Point mutations in a minibinder for a Nocardioides sigma factor

The target is a SigE family RNA polymerase sigma factor from unclassified Nocardioides.

Target sequence: MQHEREYAAFVAERWPTLLRSAVFLGATPDEAEDLVQVTLVLCYRKWHLVRTAENRDGYVYRMLLNVLRSDRRSAWHRIRSPREATDQPVADTTEATEIADAVHRALATLSKEQREVVVLRYFVQLSEAQTAAALGIPAGTVKSRLARSLAQLSANDHLADVTGGRS

Starting binder sequence: SKSNVNLFVMLFNIFANGVEQSDSEEVFEKPLKRLKKAAKVLSKEEFERAKEILEKHSKSFSKKQLKLYYKIMKFLSQ

The predicted pose of the binder on its target:
């Protein structure tokens, strides 16, 4: 009972950020929901490790990245049953969608590895050390990769022209 | 939602690094306009969460980054 209530609160708090992180990391919106659900199932199975981790978000995002990589390595993409998916209206606040789309387009101009450090450091707000642990790379590599990525983002036309207008 | 708070904080940090690249006072105009637009999608509770996060970050900001921070905090307090 206490573990289930604690887990439910953990999920509710993190669901929207995990979804957007997965999309920013290169998943399609449909893939992002599946990847986040798998990630959270794994968190439930390992709840004793997650709840006692020094940093829960570092653990969860390492797990998300592992799930994302596993999906990519399993290049035998299951042939989906033909989608009779209706056109779902993309409904949300127009300004929030425009801003998120601009950020997504800007992140797409980075390498995969650059995108990972930017998303974990700036969107998820993990520390340099936590980011290094989650990615399995040295902290110095996080620092240098982030600096290069920021230089590219600061010159990026998608962010410079969020509301339209000529660049 | 927490996702929109994090998006706002991410944008602030990107633009804060951008203002370091020029000595011109004009460097603040576009970032501030964009941050104000991004702030409009935040609820009252999301505003307070973003302020808390950025206040912690502000302890390591440069003079130019602090200038951008105070400009947007003034806007958010209205």

Every structure and every verdict on binding here comes from computation, not from measurement.

Trial 1 makes R34K in the second helix of the starting binder, which serves as the first baseline. The arginine only grazes the target's A160 and V162. In silico, the mutant is on a par with the baseline, and R34 stays. The lysine rests against target A160, V162 and T163, while binder V9 loses contact with target Q125. Both side chains are long and positively charged, so they probably serve about equally well here.

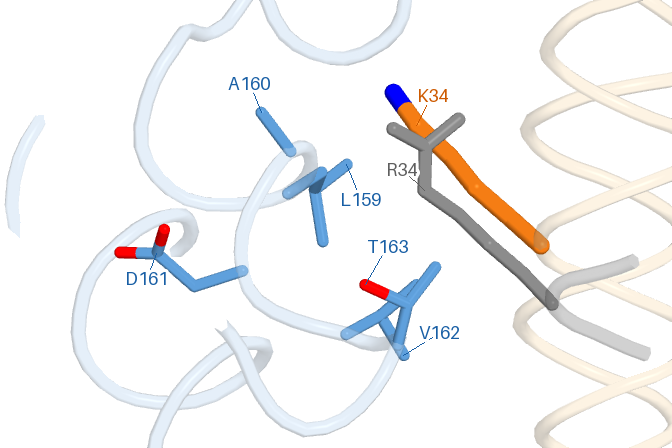
R34K beside target A160, V162 and T163, with the old side chain in gray, the new one in orange and target residues in blue. The close-ups each come from a single predicted structure, whose polar contacts are dashed; some don't hold up in repeat predictions, and the text doesn't count them.

Trial 2 is F15Y, in the binder's first helix, where the phenylalanine makes marginal contact with target L159. The computed result is essentially unchanged, so the mutation is dropped. Tyrosine adds a hydroxyl and forms a hydrogen bond to the backbone of L159, but binder V9 and L11 lose their contacts with target Q125 and V103. The losses may offset the gain, and a new hydrogen bond may be worth little when it replaces bonds to water.

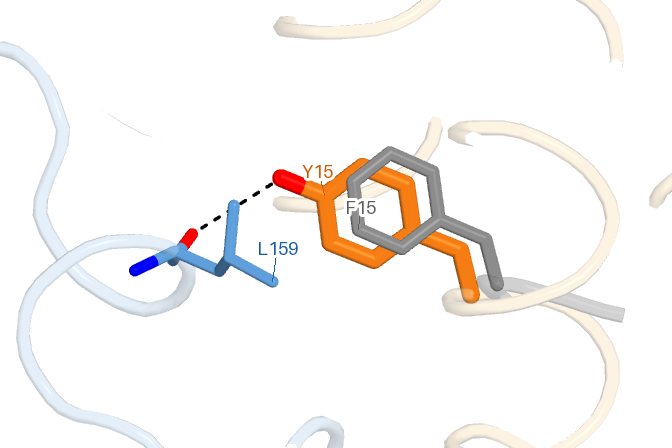
F15Y and target L159.

Trial 3 introduces N17K, further along the first helix, where the asparagine lies against target L150. This variant outperforms the baseline in silico and takes its place. The lysine keeps L150 and also reaches target A151. Elsewhere, binder F15 settles onto target L159 and binder V9 leaves target Q125. Although lysine is charged at its tip, its stem is hydrocarbon, and this likely covers the nonpolar patch better than a short amide can. Lysine also tends to favor a helix more than asparagine does.

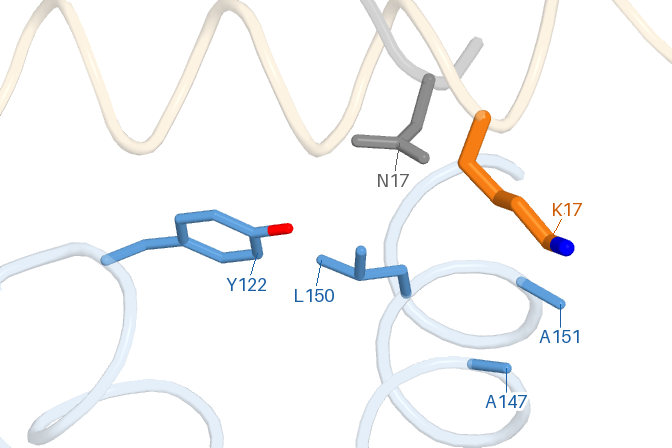
N17K with target Y122, A147, L150 and A151.

Trial 4 tests N6D on the baseline, which now carries N17K. Near the start of the first helix, N6 lies against target F123 and hydrogen-bonds to its backbone. The mutant underperforms in silico, and N6 is retained. Aspartate still touches F123 and makes hydrogen bonds to target T17 and Q125, but the backbone bond is gone. Asparagine's amide can donate a hydrogen bond to a backbone carbonyl, whereas a carboxylate cannot. That loss, with the cost of partly burying a charge, probably explains the result.

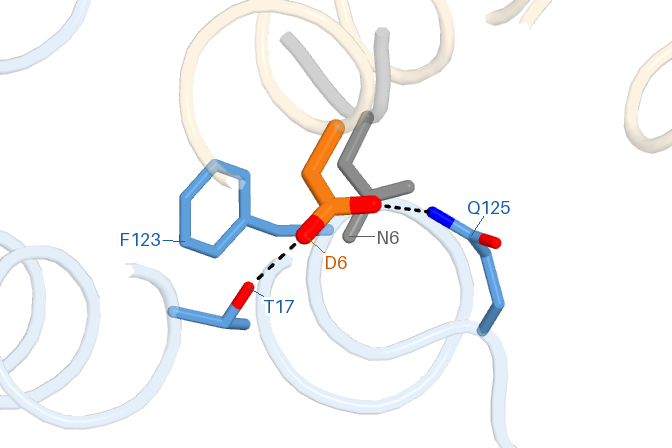
N6D among target T17, F123 and Q125.

Trial 5 changes the next residue with L7F. The leucine sits in a hydrophobic pocket formed by target F24, I99, A100 and V103. In silico, phenylalanine underperforms by a wide margin and is discarded. The ring keeps those neighbors and adds target R20. Binder M10, however, gains target F24 at the expense of L107, and binder I14 loses target S154. These shifts suggest that the pocket cannot take a large, flat ring without disturbing how the helix lies.

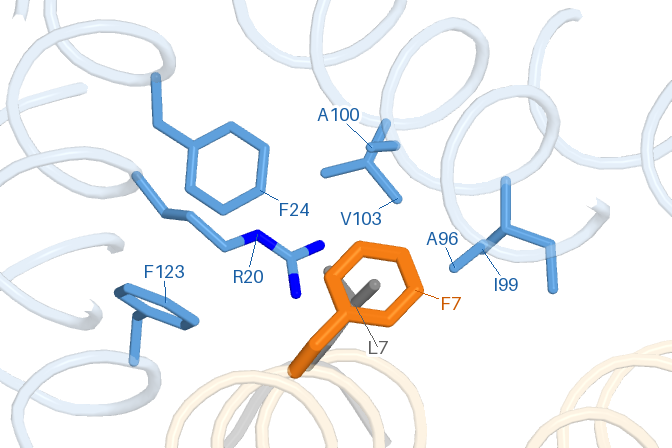
L7F surrounded by target R20, F24, I99, A100 and V103.

In trial 6, the mutation is L11Q, one helical turn beyond L7, where the leucine contacts target V103. The design underperforms the baseline severely in silico, so L11 remains. Glutamine still touches V103, but the surrounding contacts rearrange. Binder F15 loses target L159, binder R34 trades target T163 for L159, and binder L7 and K37 pick up target F123 and I99, respectively. The likely problem is a polar amide in nonpolar surroundings, with no evident hydrogen-bond partner on the target.

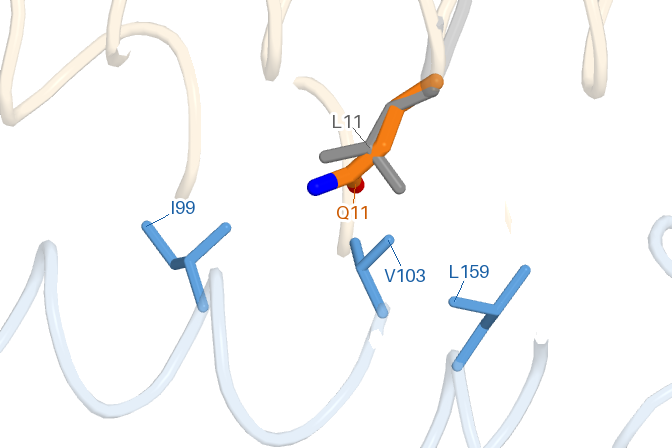
L11Q near target I99, V103 and L159.

Trial 7 puts N13P into the first helix, where the asparagine leans on target Y122. The prediction comes out level with the baseline, and the proline is not kept. It too lies against Y122. Binder L7, I14 and K17 gain target F123, L150 and S154, respectively, while binder L11 loses target V103 and I14 loses S154. Proline usually strains a helix, so the tolerance is surprising. Its ring may pack well enough on the tyrosine to compensate, but the contacts do not settle the question.

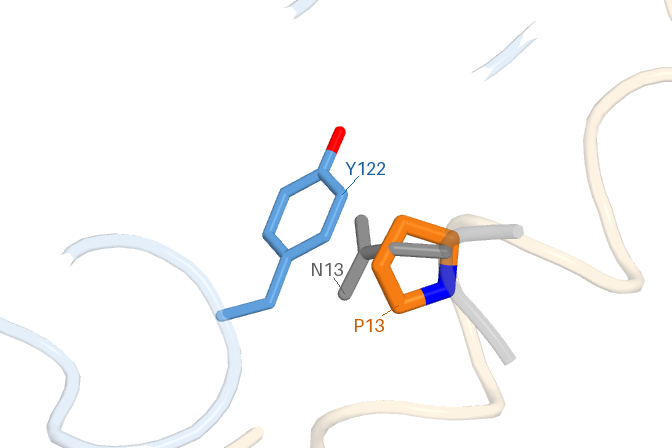
N13P next to target Y122.

Trial 8 tries N13H, again replacing the asparagine that touches target Y122. Histidine outperforms it in silico, and the baseline now carries N13H/N17K. The partner is still Y122, and no other contacts change, so the contact pattern alone does not explain the gain. One plausible reading is that the flat imidazole meets the tyrosine ring more favorably than an amide does, without the backbone cost of proline.

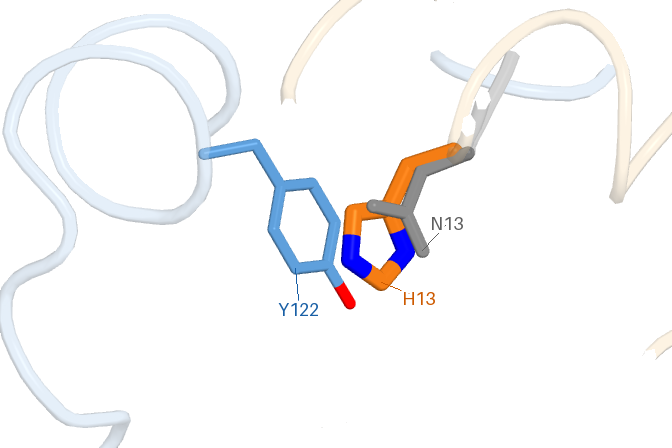
N13H next to target Y122.

Trial 9 returns to the leucine nestled among target F24, I99, A100 and V103, with L7A. The variant heavily underperforms in silico and is set aside. Alanine only brushes target I99 and F123. Binder A38 gains contact with I99, but the start of the first helix loosens: binder S3 leaves target P16, and both S3 and N4 lose a hydrogen bond to target R20. A methyl group probably leaves the pocket underfilled. Taken with L7F, this suggests that size and shape matter as well as hydrophobicity.

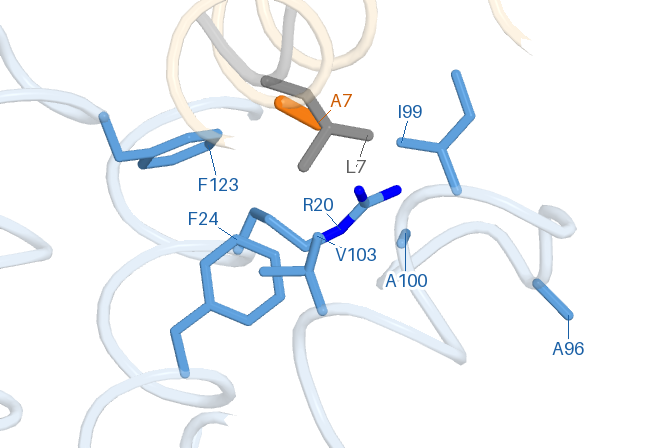
L7A with target R20, F24, I99, A100, V103 and F123.

Trial 10 makes M10F in the middle of the first helix. The methionine extends among target V103, L107, V118, Y122 and F123. With phenylalanine, the design underperforms in silico, so M10 stays. The ring touches exactly the same residues, which leaves the cause uncertain. A flexible methionine may follow the contours of this pocket more closely than a rigid ring can.

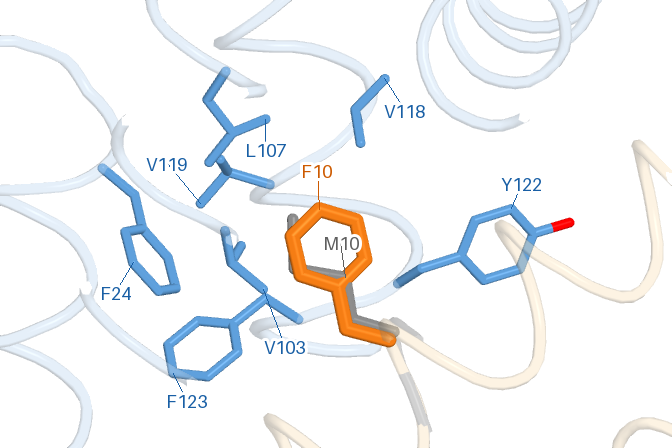
M10F among target V103, L107, V118, Y122 and F123.

Trial 11 is R49K, in the third helix, where the arginine has no persistent contact with the target. Mutant and baseline perform alike in silico, and the baseline stands. The lysine finds no lasting partner either, as expected for a charge-preserving swap away from the interface.

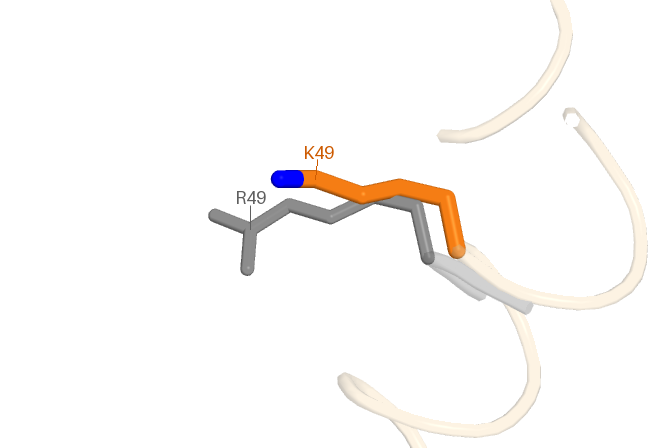
R49K, with no target residue near enough to be shown.

Trial 12 places L7K in the pocket where leucine meets target F24, I99, A100 and V103. Lysine underperforms in silico, and the leucine is kept. The new side chain touches target F24, A100 and F123, gives up I99 and V103, and brings its positive charge close to that of target R20. Binder S3 also loses target P16, and binder N4 loses its hydrogen bond to R20. Repulsion and poorer filling probably both contribute. The flexible hydrocarbon stem may partly stand in for leucine, which would fit the larger setbacks seen with alanine and phenylalanine.

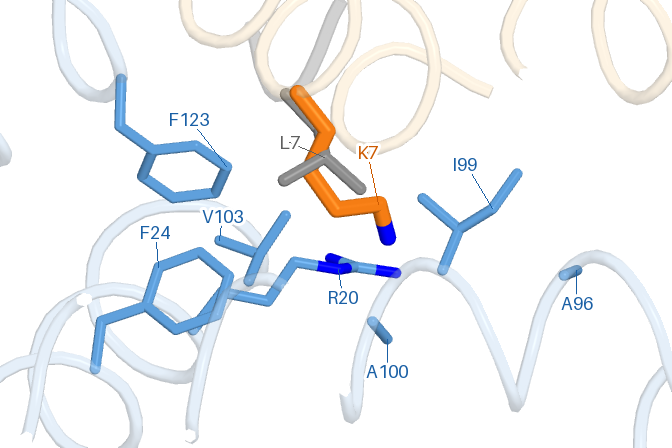
L7K with target R20, F24, I99, A100, V103 and F123.

Trial 13 tests K37R in the second helix, where the lysine rests on target T163. It makes no appreciable difference in silico and is not carried forward. Arginine keeps the contact and adds a hydrogen bond to the backbone of T163. This lies near the end of the target chain, where mobility and competition from water may make such a bond worth little.

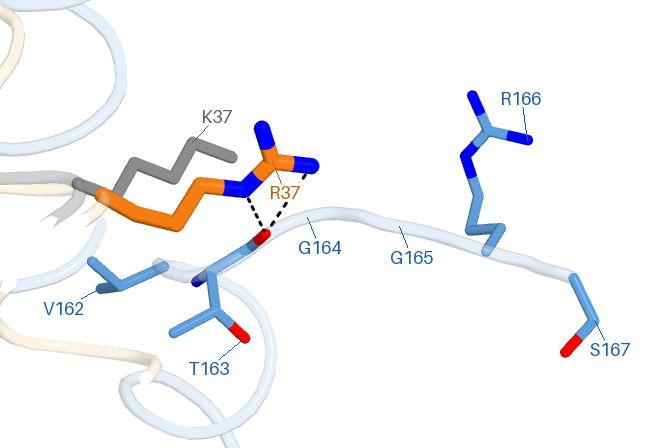
K37R beside target T163 and its neighbors V162 and G164.

Trial 14 makes I72L in the fourth helix, at a position with no stable target contact. The computed outcome matches the baseline, so I72 remains. Leucine also stays clear of the target, and exchanging these similar hydrophobic side chains probably changes little within the binder.

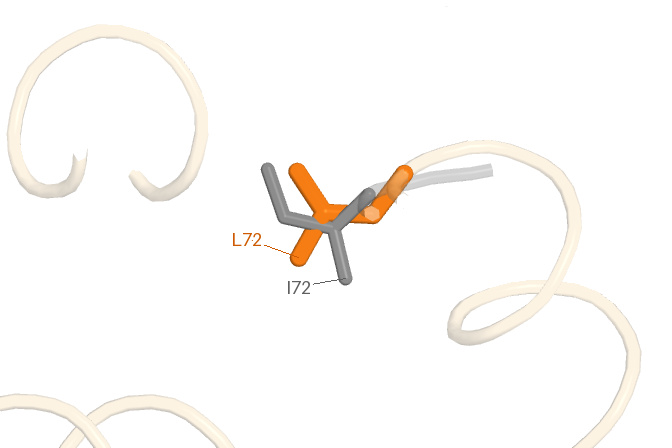
I72L, with no target residue within drawing range.

Trial 15 introduces Q21H toward the end of the first helix, where the glutamine just skims target S154. In silico it roughly ties with the baseline and is not adopted. Histidine makes no consistent contact with the target, suggesting that the original light touch contributes little.

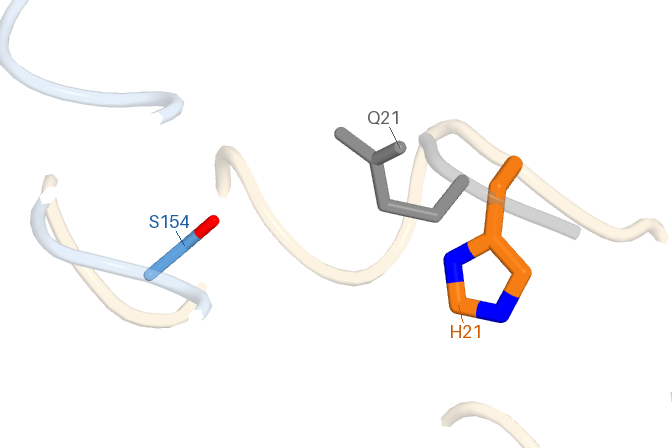
Q21H and target S154.

The best design overall is N13H/N17K. It outperforms the starting binder by a wide margin in silico, and its interface is predicted with confidence.

Final binder sequence: SKSNVNLFVMLFHIFAKGVEQSDSEEVFEKPLKRLKKAAKVLSKEEFERAKEILEKHSKSFSKKQLKLYYKIMKFLSQ

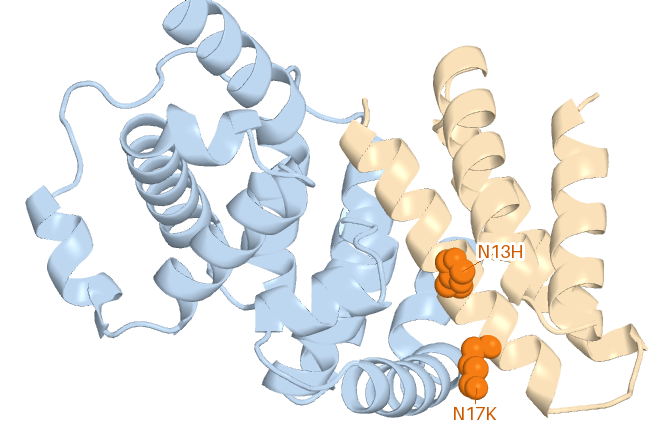
The final complex, with the target in pale blue, the binder in pale orange and the side chains of H13 and K17 as orange spheres.

For this target, the predictions favor a binder whose first helix presents a closely fitted hydrophobic face. Leucine at binder position 7 suits the pocket of target F24, I99, A100 and V103, flexible methionine at 10 suits the one lined by L107, V118, Y122 and F123, and position 11 prefers nonpolar leucine against V103. Binder I14, not varied here, continues this face toward target L153 and L159. At the start of the helix, binder S3 and N4 hydrogen-bond to target R20, and position 6 does better with an amide that can donate to the backbone of target F123.

The predicted gains lie beside this core, with an aromatic histidine at binder position 13 against target Y122 and a long lysine at 17 across target L150 and A151. The substitutions tried at binder positions 15, 21, 34, 37, 49 and 72 make little computed difference, even when they add a hydrogen bond. The models argue against phenylalanine at 7 or 10, a small side chain at 7 or a positive one there near target R20, a polar amide at 11, and a negative charge at 6.